Nanobody replacements against a Streptomyces SH3 domain-containing protein

The target is an SH3 domain-containing protein from Streptomyces: MRKKVMGALSVVALAGLAFSSTPAVAAATAPSGDVSVSATCARGEKVKARESVKIRKTKSISGTALGLFPKGKTACSLKNEKAKWYDSKCGQGSDQFDYINYRGTKGWVPTTCIVLD

The starting nanobody, numbered sequentially along its chain, is: QVQLQESGGGLVQAGGSLRLSCATSTHALPHYAIAWFRQAPGKEREFVAVLNWLDGRTDYANSVKNRFTISRDNAKNTVYLQMNSLKPEDTAVYYCAAVPAYKPPLVEALYKNWGQGTQVTVSS

This is the structural model for those sequences.
């Protein structure tokens, strides 16, 4: 699921922008590399989904889902926090949740559903 | 890959307490089991305690059970070793080390990420 456009999402980066946003006019050299340099994990840890899992607004295995983190895809994990224990999610129990950014969708996933990549 | 930093070592009299810390600048620790090992002069390094951060399970060497407690603090990305009722035989360099949380945590050879160690000296 791609949370396309929120009003202020002025840069139709996904659809029309020549990719690369930023007044990096100097990057007329196109590869402007936003895509390649966008350093989605500049300050986080790169993670891969072990199973498709919902990205949620709260640290829970239920509740409002903001999007999906599909099995095999990667994202940046920005922090990890403890919350209520869950008995089984993606094959095991834990009280740990990661706050990830998957292609602009930010939210919580059970730590048991991801691995460091 | 993950860098670990121990602190909290020092000199203490027998019967005293110390708390060691093992910290990193990233939040990667929740994906690891974190263990403490120790090495006294002339002896082989030995397992002390382990915490699997993911599921919270712990285990201890028999020689430290009921005296040492391993714990975690998510906000500080830190694992602690609380050492109570210290004895001279606890004198050693203490190392923290990390292994992926899904690996067997009692197999020392699997630990690829080690801190530099902190000295604990227990005087009688």

All the structures and effects we discuss come from computation, not from experiment.

We begin with the nanobody's Tyr32 to Ala in CDR1 and Leu54 to His in CDR2, a mutant predicted to bind far worse. In the starting design, Tyr32 rests on target Leu116, while Leu54 lies against target Ser94, Gln96, Thr111 and Thr112 and hydrogen-bonds to Ser94 through its backbone. The mutant has no reliable pose, so we can only infer that losing nonpolar surface hurts. The start remains our working design.

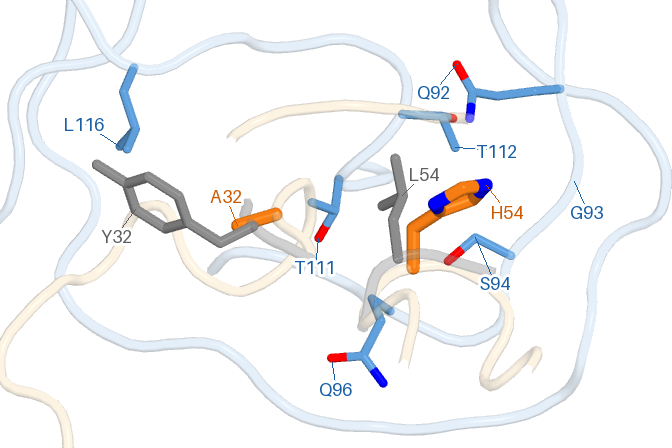
Tyr32 to Ala and Leu54 to His are overlaid on the earlier pose, with old side chains gray, new ones orange and target residues, including Leu116 and Gln96, blue. Only one of the repeated predictions is pictured each time, with dashes for its possible hydrogen bonds; the text goes by what most predictions agree on, which may be fewer bonds.

Tyr32 to Arg with Leu54 to Ala is expected to reduce affinity greatly. The model cannot place this mutant with confidence. Arginine would bring a charge beside the target's nonpolar Leu116, and alanine may be too short to reach its threonines.

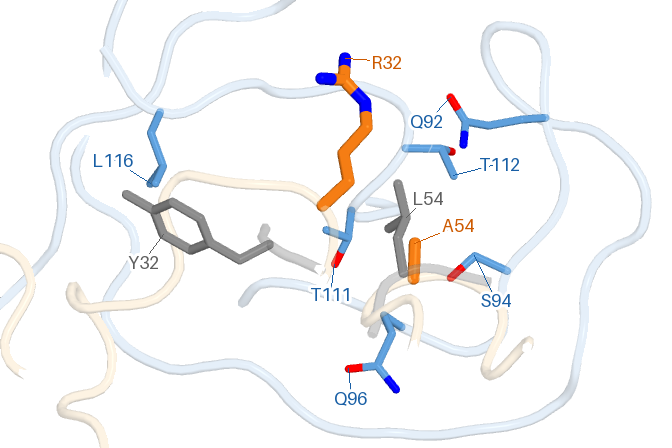
Tyr32 to Arg and Leu54 to Ala are shown on the earlier pose near target Leu116, Thr111 and Thr112.

For Tyr32 to Ile with Leu54 to Ser, the predicted effect is strongly negative, and the pose is again uncertain. Isoleucine keeps a nonpolar partner for target Leu116, but it may be a poor substitute for a flat ring, or the small, polar serine may be responsible.

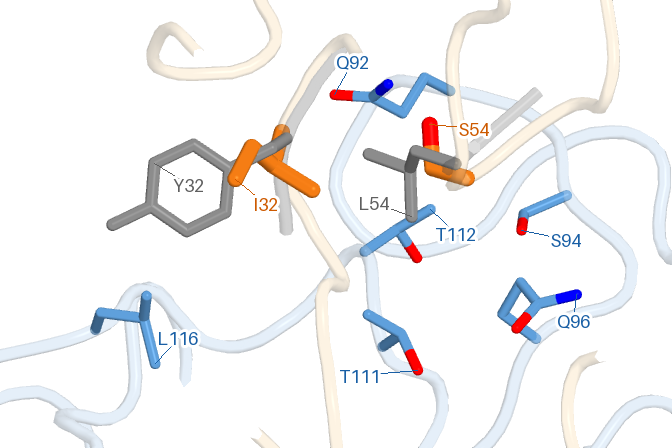
Tyr32 to Ile and Leu54 to Ser sit on the earlier pose beside target Leu116, Ser94 and Gln96.

Pro30 to Leu in CDR1 with Ala109 to Ser in CDR3 is far inferior by the score. Pro30 packs against target Asn80, whereas Ala109 has no lasting contact. Proline restricts the backbone and may hold CDR1 in shape, though without a dependable pose this is conjecture.

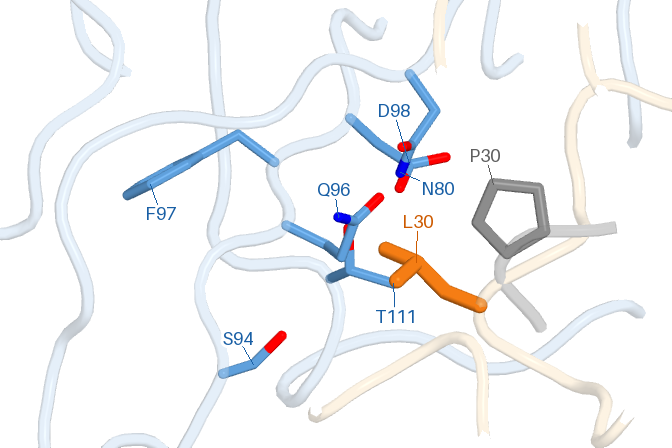
Pro30 to Leu is overlaid on the earlier pose near target Asn80 and Gln96.

Pro30 to Met with Leu54 to Trp is predicted to impair binding severely. No convincing complex emerges. Flexible methionine gives up the rigid ring beside target Asn80, and tryptophan may not fit the space that leucine fills near target Thr111.

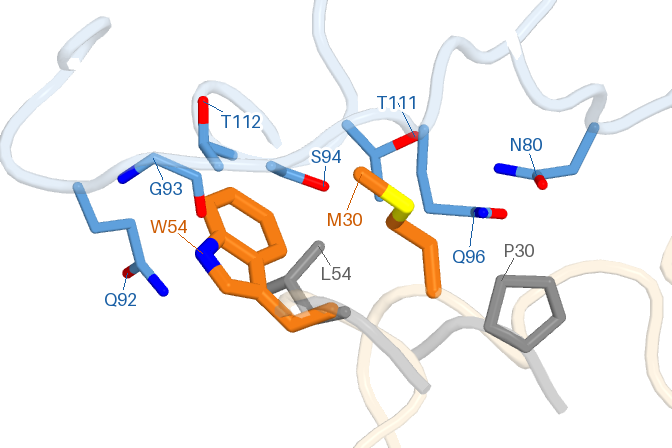
Pro30 to Met and Leu54 to Trp appear on the earlier pose with target Asn80, Gln96 and Thr111.

His31 to Asp in CDR1 with Leu54 to Ile is predicted to bind much worse. His31 hydrogen-bonds to target Asp98 and lies against target Thr111, Ile114 and Leu116. We have no trustworthy new contacts to inspect, but aspartate would plausibly repel Asp98 and suit those nonpolar neighbors poorly.

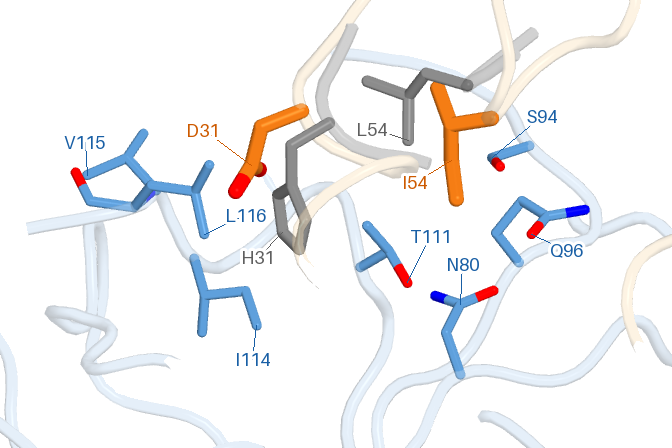
His31 to Asp and Leu54 to Ile are laid onto the earlier pose by target Thr111, Ile114 and Leu116.

With Thr26 to Ile in CDR1 and Asp55 to Tyr in CDR2, affinity is expected to fall sharply. Thr26 hydrogen-bonds to target Glu45, which an isoleucine side chain cannot do. Asp55 only grazes target Trp85 and Gly93, and the unresolved pose leaves us unable to say how tyrosine fits there.

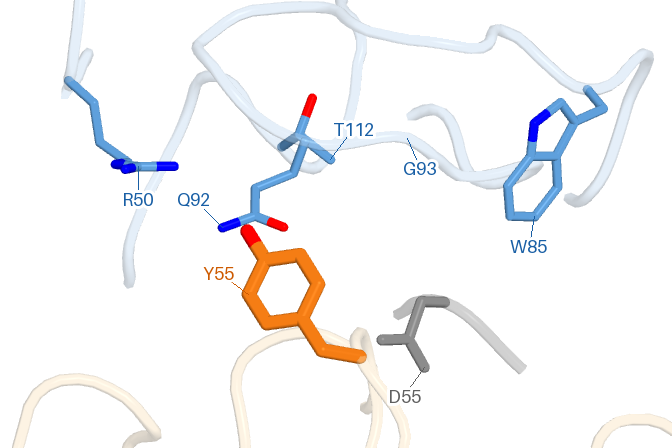
Asp55 to Tyr is shown with target Trp85, Gln92 and Gly93.

His27 to Trp in CDR1 with Leu54 to Thr is inferior by the score. His27 hydrogen-bonds to the side chain and backbone of target Ser77. Tryptophan still packs in that area but loses those bonds, and it trades target Leu78 for Asn80. Threonine retains the backbone bond to target Ser94 without leucine's packing.

Elsewhere, the nanobody's Thr26 and Trp53 lose their hydrogen bonds to target Glu45 and Gln96, respectively. New contacts, including one from its Asp55 to target Gln92, apparently do not compensate, and we keep the start.

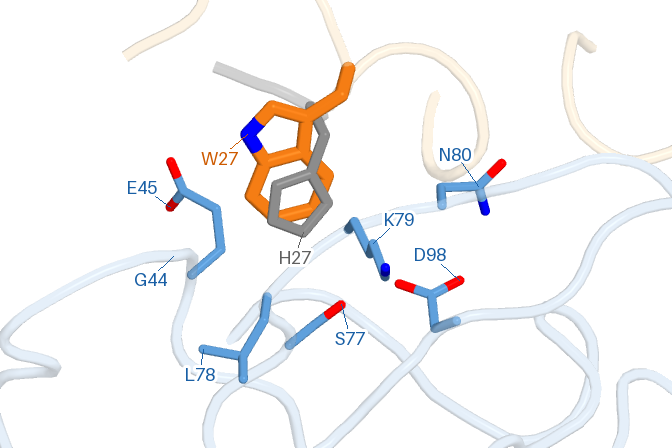
His27 to Trp is shown among target Ser77, Leu78, Lys79 and Asn80.

Tyr32 to Gly with Trp53 to Tyr in CDR2 has a large negative predicted effect, with no settled pose. Glycine leaves no side chain to cover target Leu116. Trp53 both packs against and hydrogen-bonds to target Gln96, a geometry that tyrosine may not reproduce.

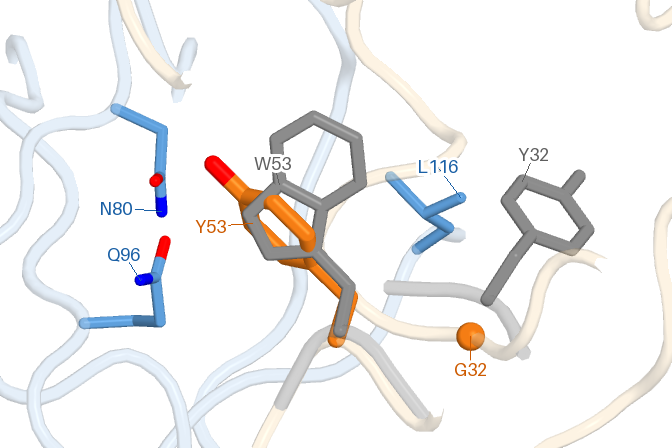
Tyr32 to Gly and Trp53 to Tyr are overlaid on the earlier pose near target Leu116 and Gln96.

Tyr32 to Phe with Asp55 to Leu is predicted to improve binding greatly. Phenylalanine keeps the contact with target Leu116, suggesting that the hydroxyl is dispensable. Where aspartate made only glancing contact, leucine now packs against target Gln92, and an uncharged side chain is probably easier to bury there.

The nanobody's Tyr102, in CDR3, also gains a hydrogen bond to target Arg50 and packs against Arg50 and Gln92, while its Leu54 loses packing with target Ser94. We cannot divide the credit between the replacements, and both enter the working design.

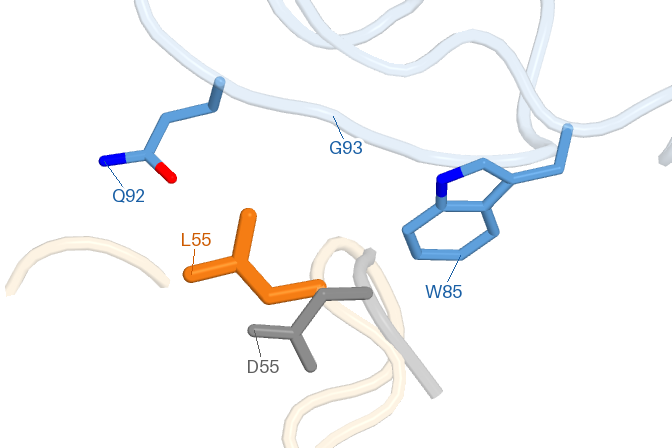
Asp55 to Leu is shown beside target Trp85, Gln92 and Gly93.

On that background, Pro30 to Lys with Leu55 to Tyr is predicted to bind far worse. The placement is unreliable. Lysine replaces the compact ring at target Asn80 with a long, charged chain, and tyrosine may be too bulky for leucine's place against target Gln92. We keep neither.

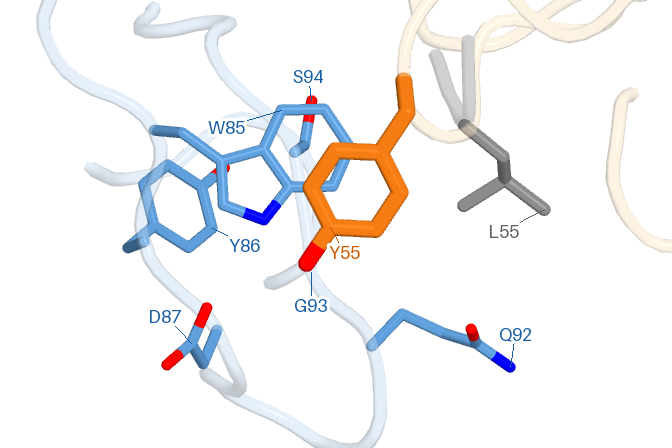
Leu55 to Tyr is laid onto the earlier pose near target Trp85 and Gln92.

Thr26 to Asn with Ala28 to Val, both in CDR1, is expected to enhance affinity. Asparagine preserves the hydrogen bond and packing with target Glu45. Alanine only brushes target Glu45 and Leu116 in the working design, whereas valine packs against both, although the nanobody's His27 loses contact with target Gly44. Filling a small gap is a plausible explanation, but valine is not tested alone. Both replacements join the working design.

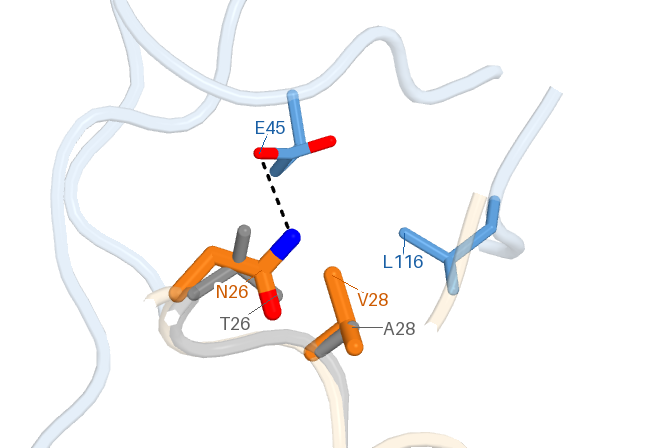
Thr26 to Asn and Ala28 to Val are shown with target Glu45 and Leu116.

Pro30 to Val with Leu54 to Ile is much inferior to this design by the score, and yields no credible pose. Pro30 now touches target Asn80 and Gln96, and Leu54 lies on target Gln96, Thr111 and Thr112. Both replacements roughly preserve size and nonpolar character, so exact shape or backbone preference may matter at one or both sites.

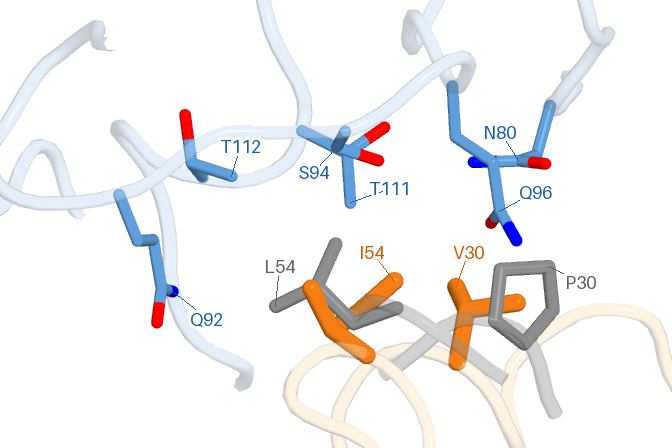
Pro30 to Val and Leu54 to Ile appear with target Asn80, Gln96, Thr111 and Thr112.

Leu54 to Tyr with Leu55 to Ser is predicted to impair binding heavily. The pose is indeterminate, but tyrosine could crowd the target's threonines, while serine offers little surface to target Gln92.

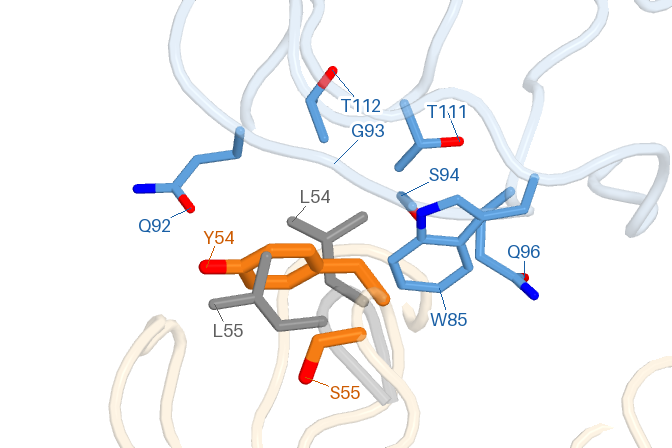
Leu54 to Tyr and Leu55 to Ser sit on the earlier pose near target Gln92, Thr111 and Thr112.

For Pro30 to Leu with Tyr102 to Ser, the predicted effect is large and negative, with no secure placement. Besides engaging target Arg50 and Gln92, Tyr102 hydrogen-bonds to the backbone of target Thr112. Serine has a hydroxyl but probably lacks the reach, and the loss of proline may also contribute.

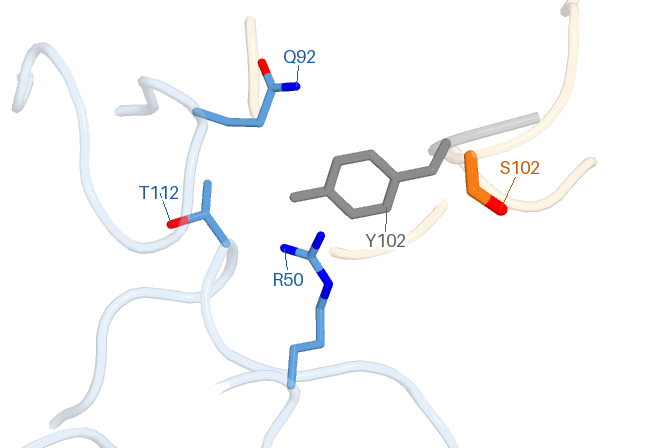
Tyr102 to Ser is overlaid on the earlier pose with target Arg50, Gln92 and Thr112.

Pro30 to Tyr with Phe32 to Thr is expected to reduce affinity steeply. The modelled complex is too uncertain to interpret. Tyrosine might crowd target Asn80 and Gln96, and threonine would offer target Leu116 less cover than a ring does.

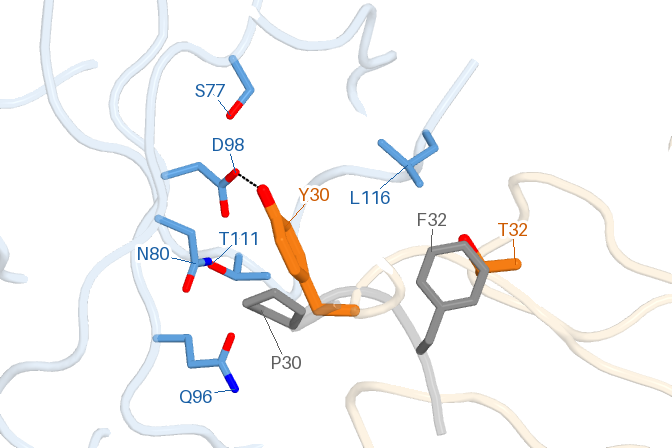
Pro30 to Tyr and Phe32 to Thr are shown near target Asn80, Gln96 and Leu116.

Val28 to Ala with Tyr102 to Asp is predicted to bind far worse. Alanine keeps target Glu45 but loses Leu116. Aspartate makes no persistent contact, although its charge might seem suited to target Arg50, which suggests that tyrosine's length and ring matter. In CDR1, Asn26 also loses its bond to target Glu45, and His27 loses its bond to the backbone of target Lys79 and its packing with Asn80.

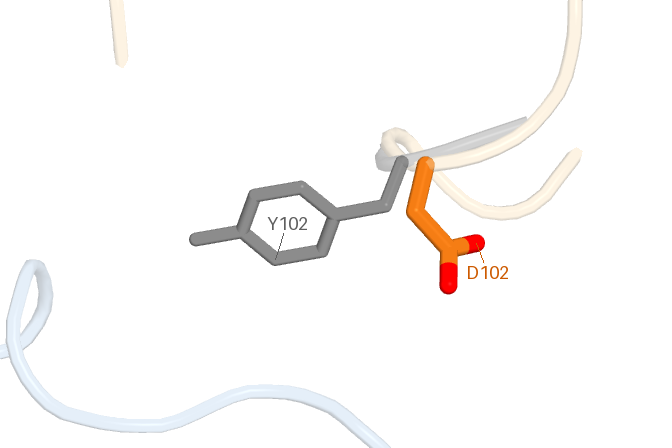
Tyr102 to Asp is shown with the old binder laid onto the new pose, with no target residue near enough to draw.

Asn26 to Ile with Leu55 to Trp is far inferior by the score, and its pose cannot be trusted. Isoleucine gives up the side chain's hydrogen bond to target Glu45, and tryptophan may be too large beside target Gln92. The working design stands.

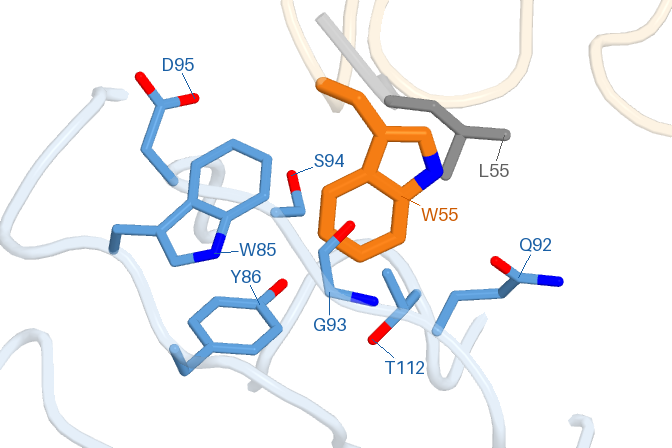
Leu55 to Trp is laid onto the earlier pose near target Trp85, Gln92 and Gly93.

The best design therefore carries Thr26 to Asn, Ala28 to Val, Tyr32 to Phe and Asp55 to Leu. It has a confidently modelled interface and is predicted to bind far better than the start.

Its sequence is: QVQLQESGGGLVQAGGSLRLSCATSNHVLPHFAIAWFRQAPGKEREFVAVLNWLLGRTDYANSVKNRFTISRDNAKNTVYLQMNSLKPEDTAVYYCAAVPAYKPPLVEALYKNWGQGTQVTVSS

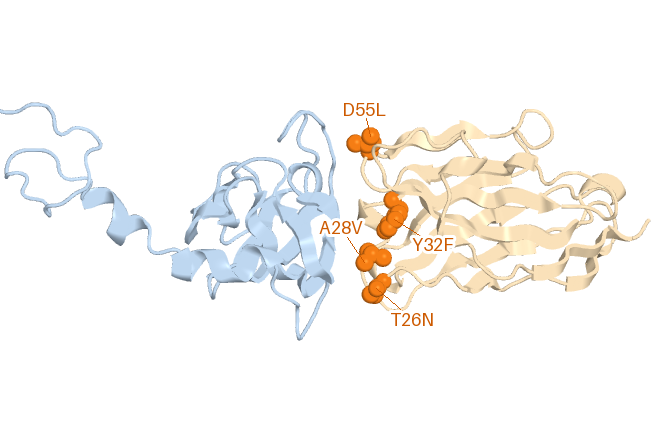
The final complex shows the target in pale blue, the nanobody in pale orange and the side chains that differ from the start as orange spheres.

So what does this target want? In CDR1, the predictions favor a hydrogen-bond donor at 26 for target Glu45, histidines at 27 and 31 for target Ser77 and Asp98, and proline at 30. They favor valine at 28 and phenylalanine at 32 around target Leu116. In CDR2, they favor Trp53 at target Gln96, Leu54 against the target's threonines and Leu55 at target Gln92, with Tyr102 of CDR3 reaching target Arg50. The framework adds a salt bridge from Arg72 to target Asp95 and hydrogen bonds from Asn74 to target Asn80 and Gln96, though neither position is varied.

The predictions argue against replacing Pro30 or Leu54, removing the ring at 32 or 102, and placing aspartate at 31, isoleucine at 26 or a large aromatic at 55. Because every mutant pairs two replacements, and most have no reliable pose, each of these single-position preferences remains an inference.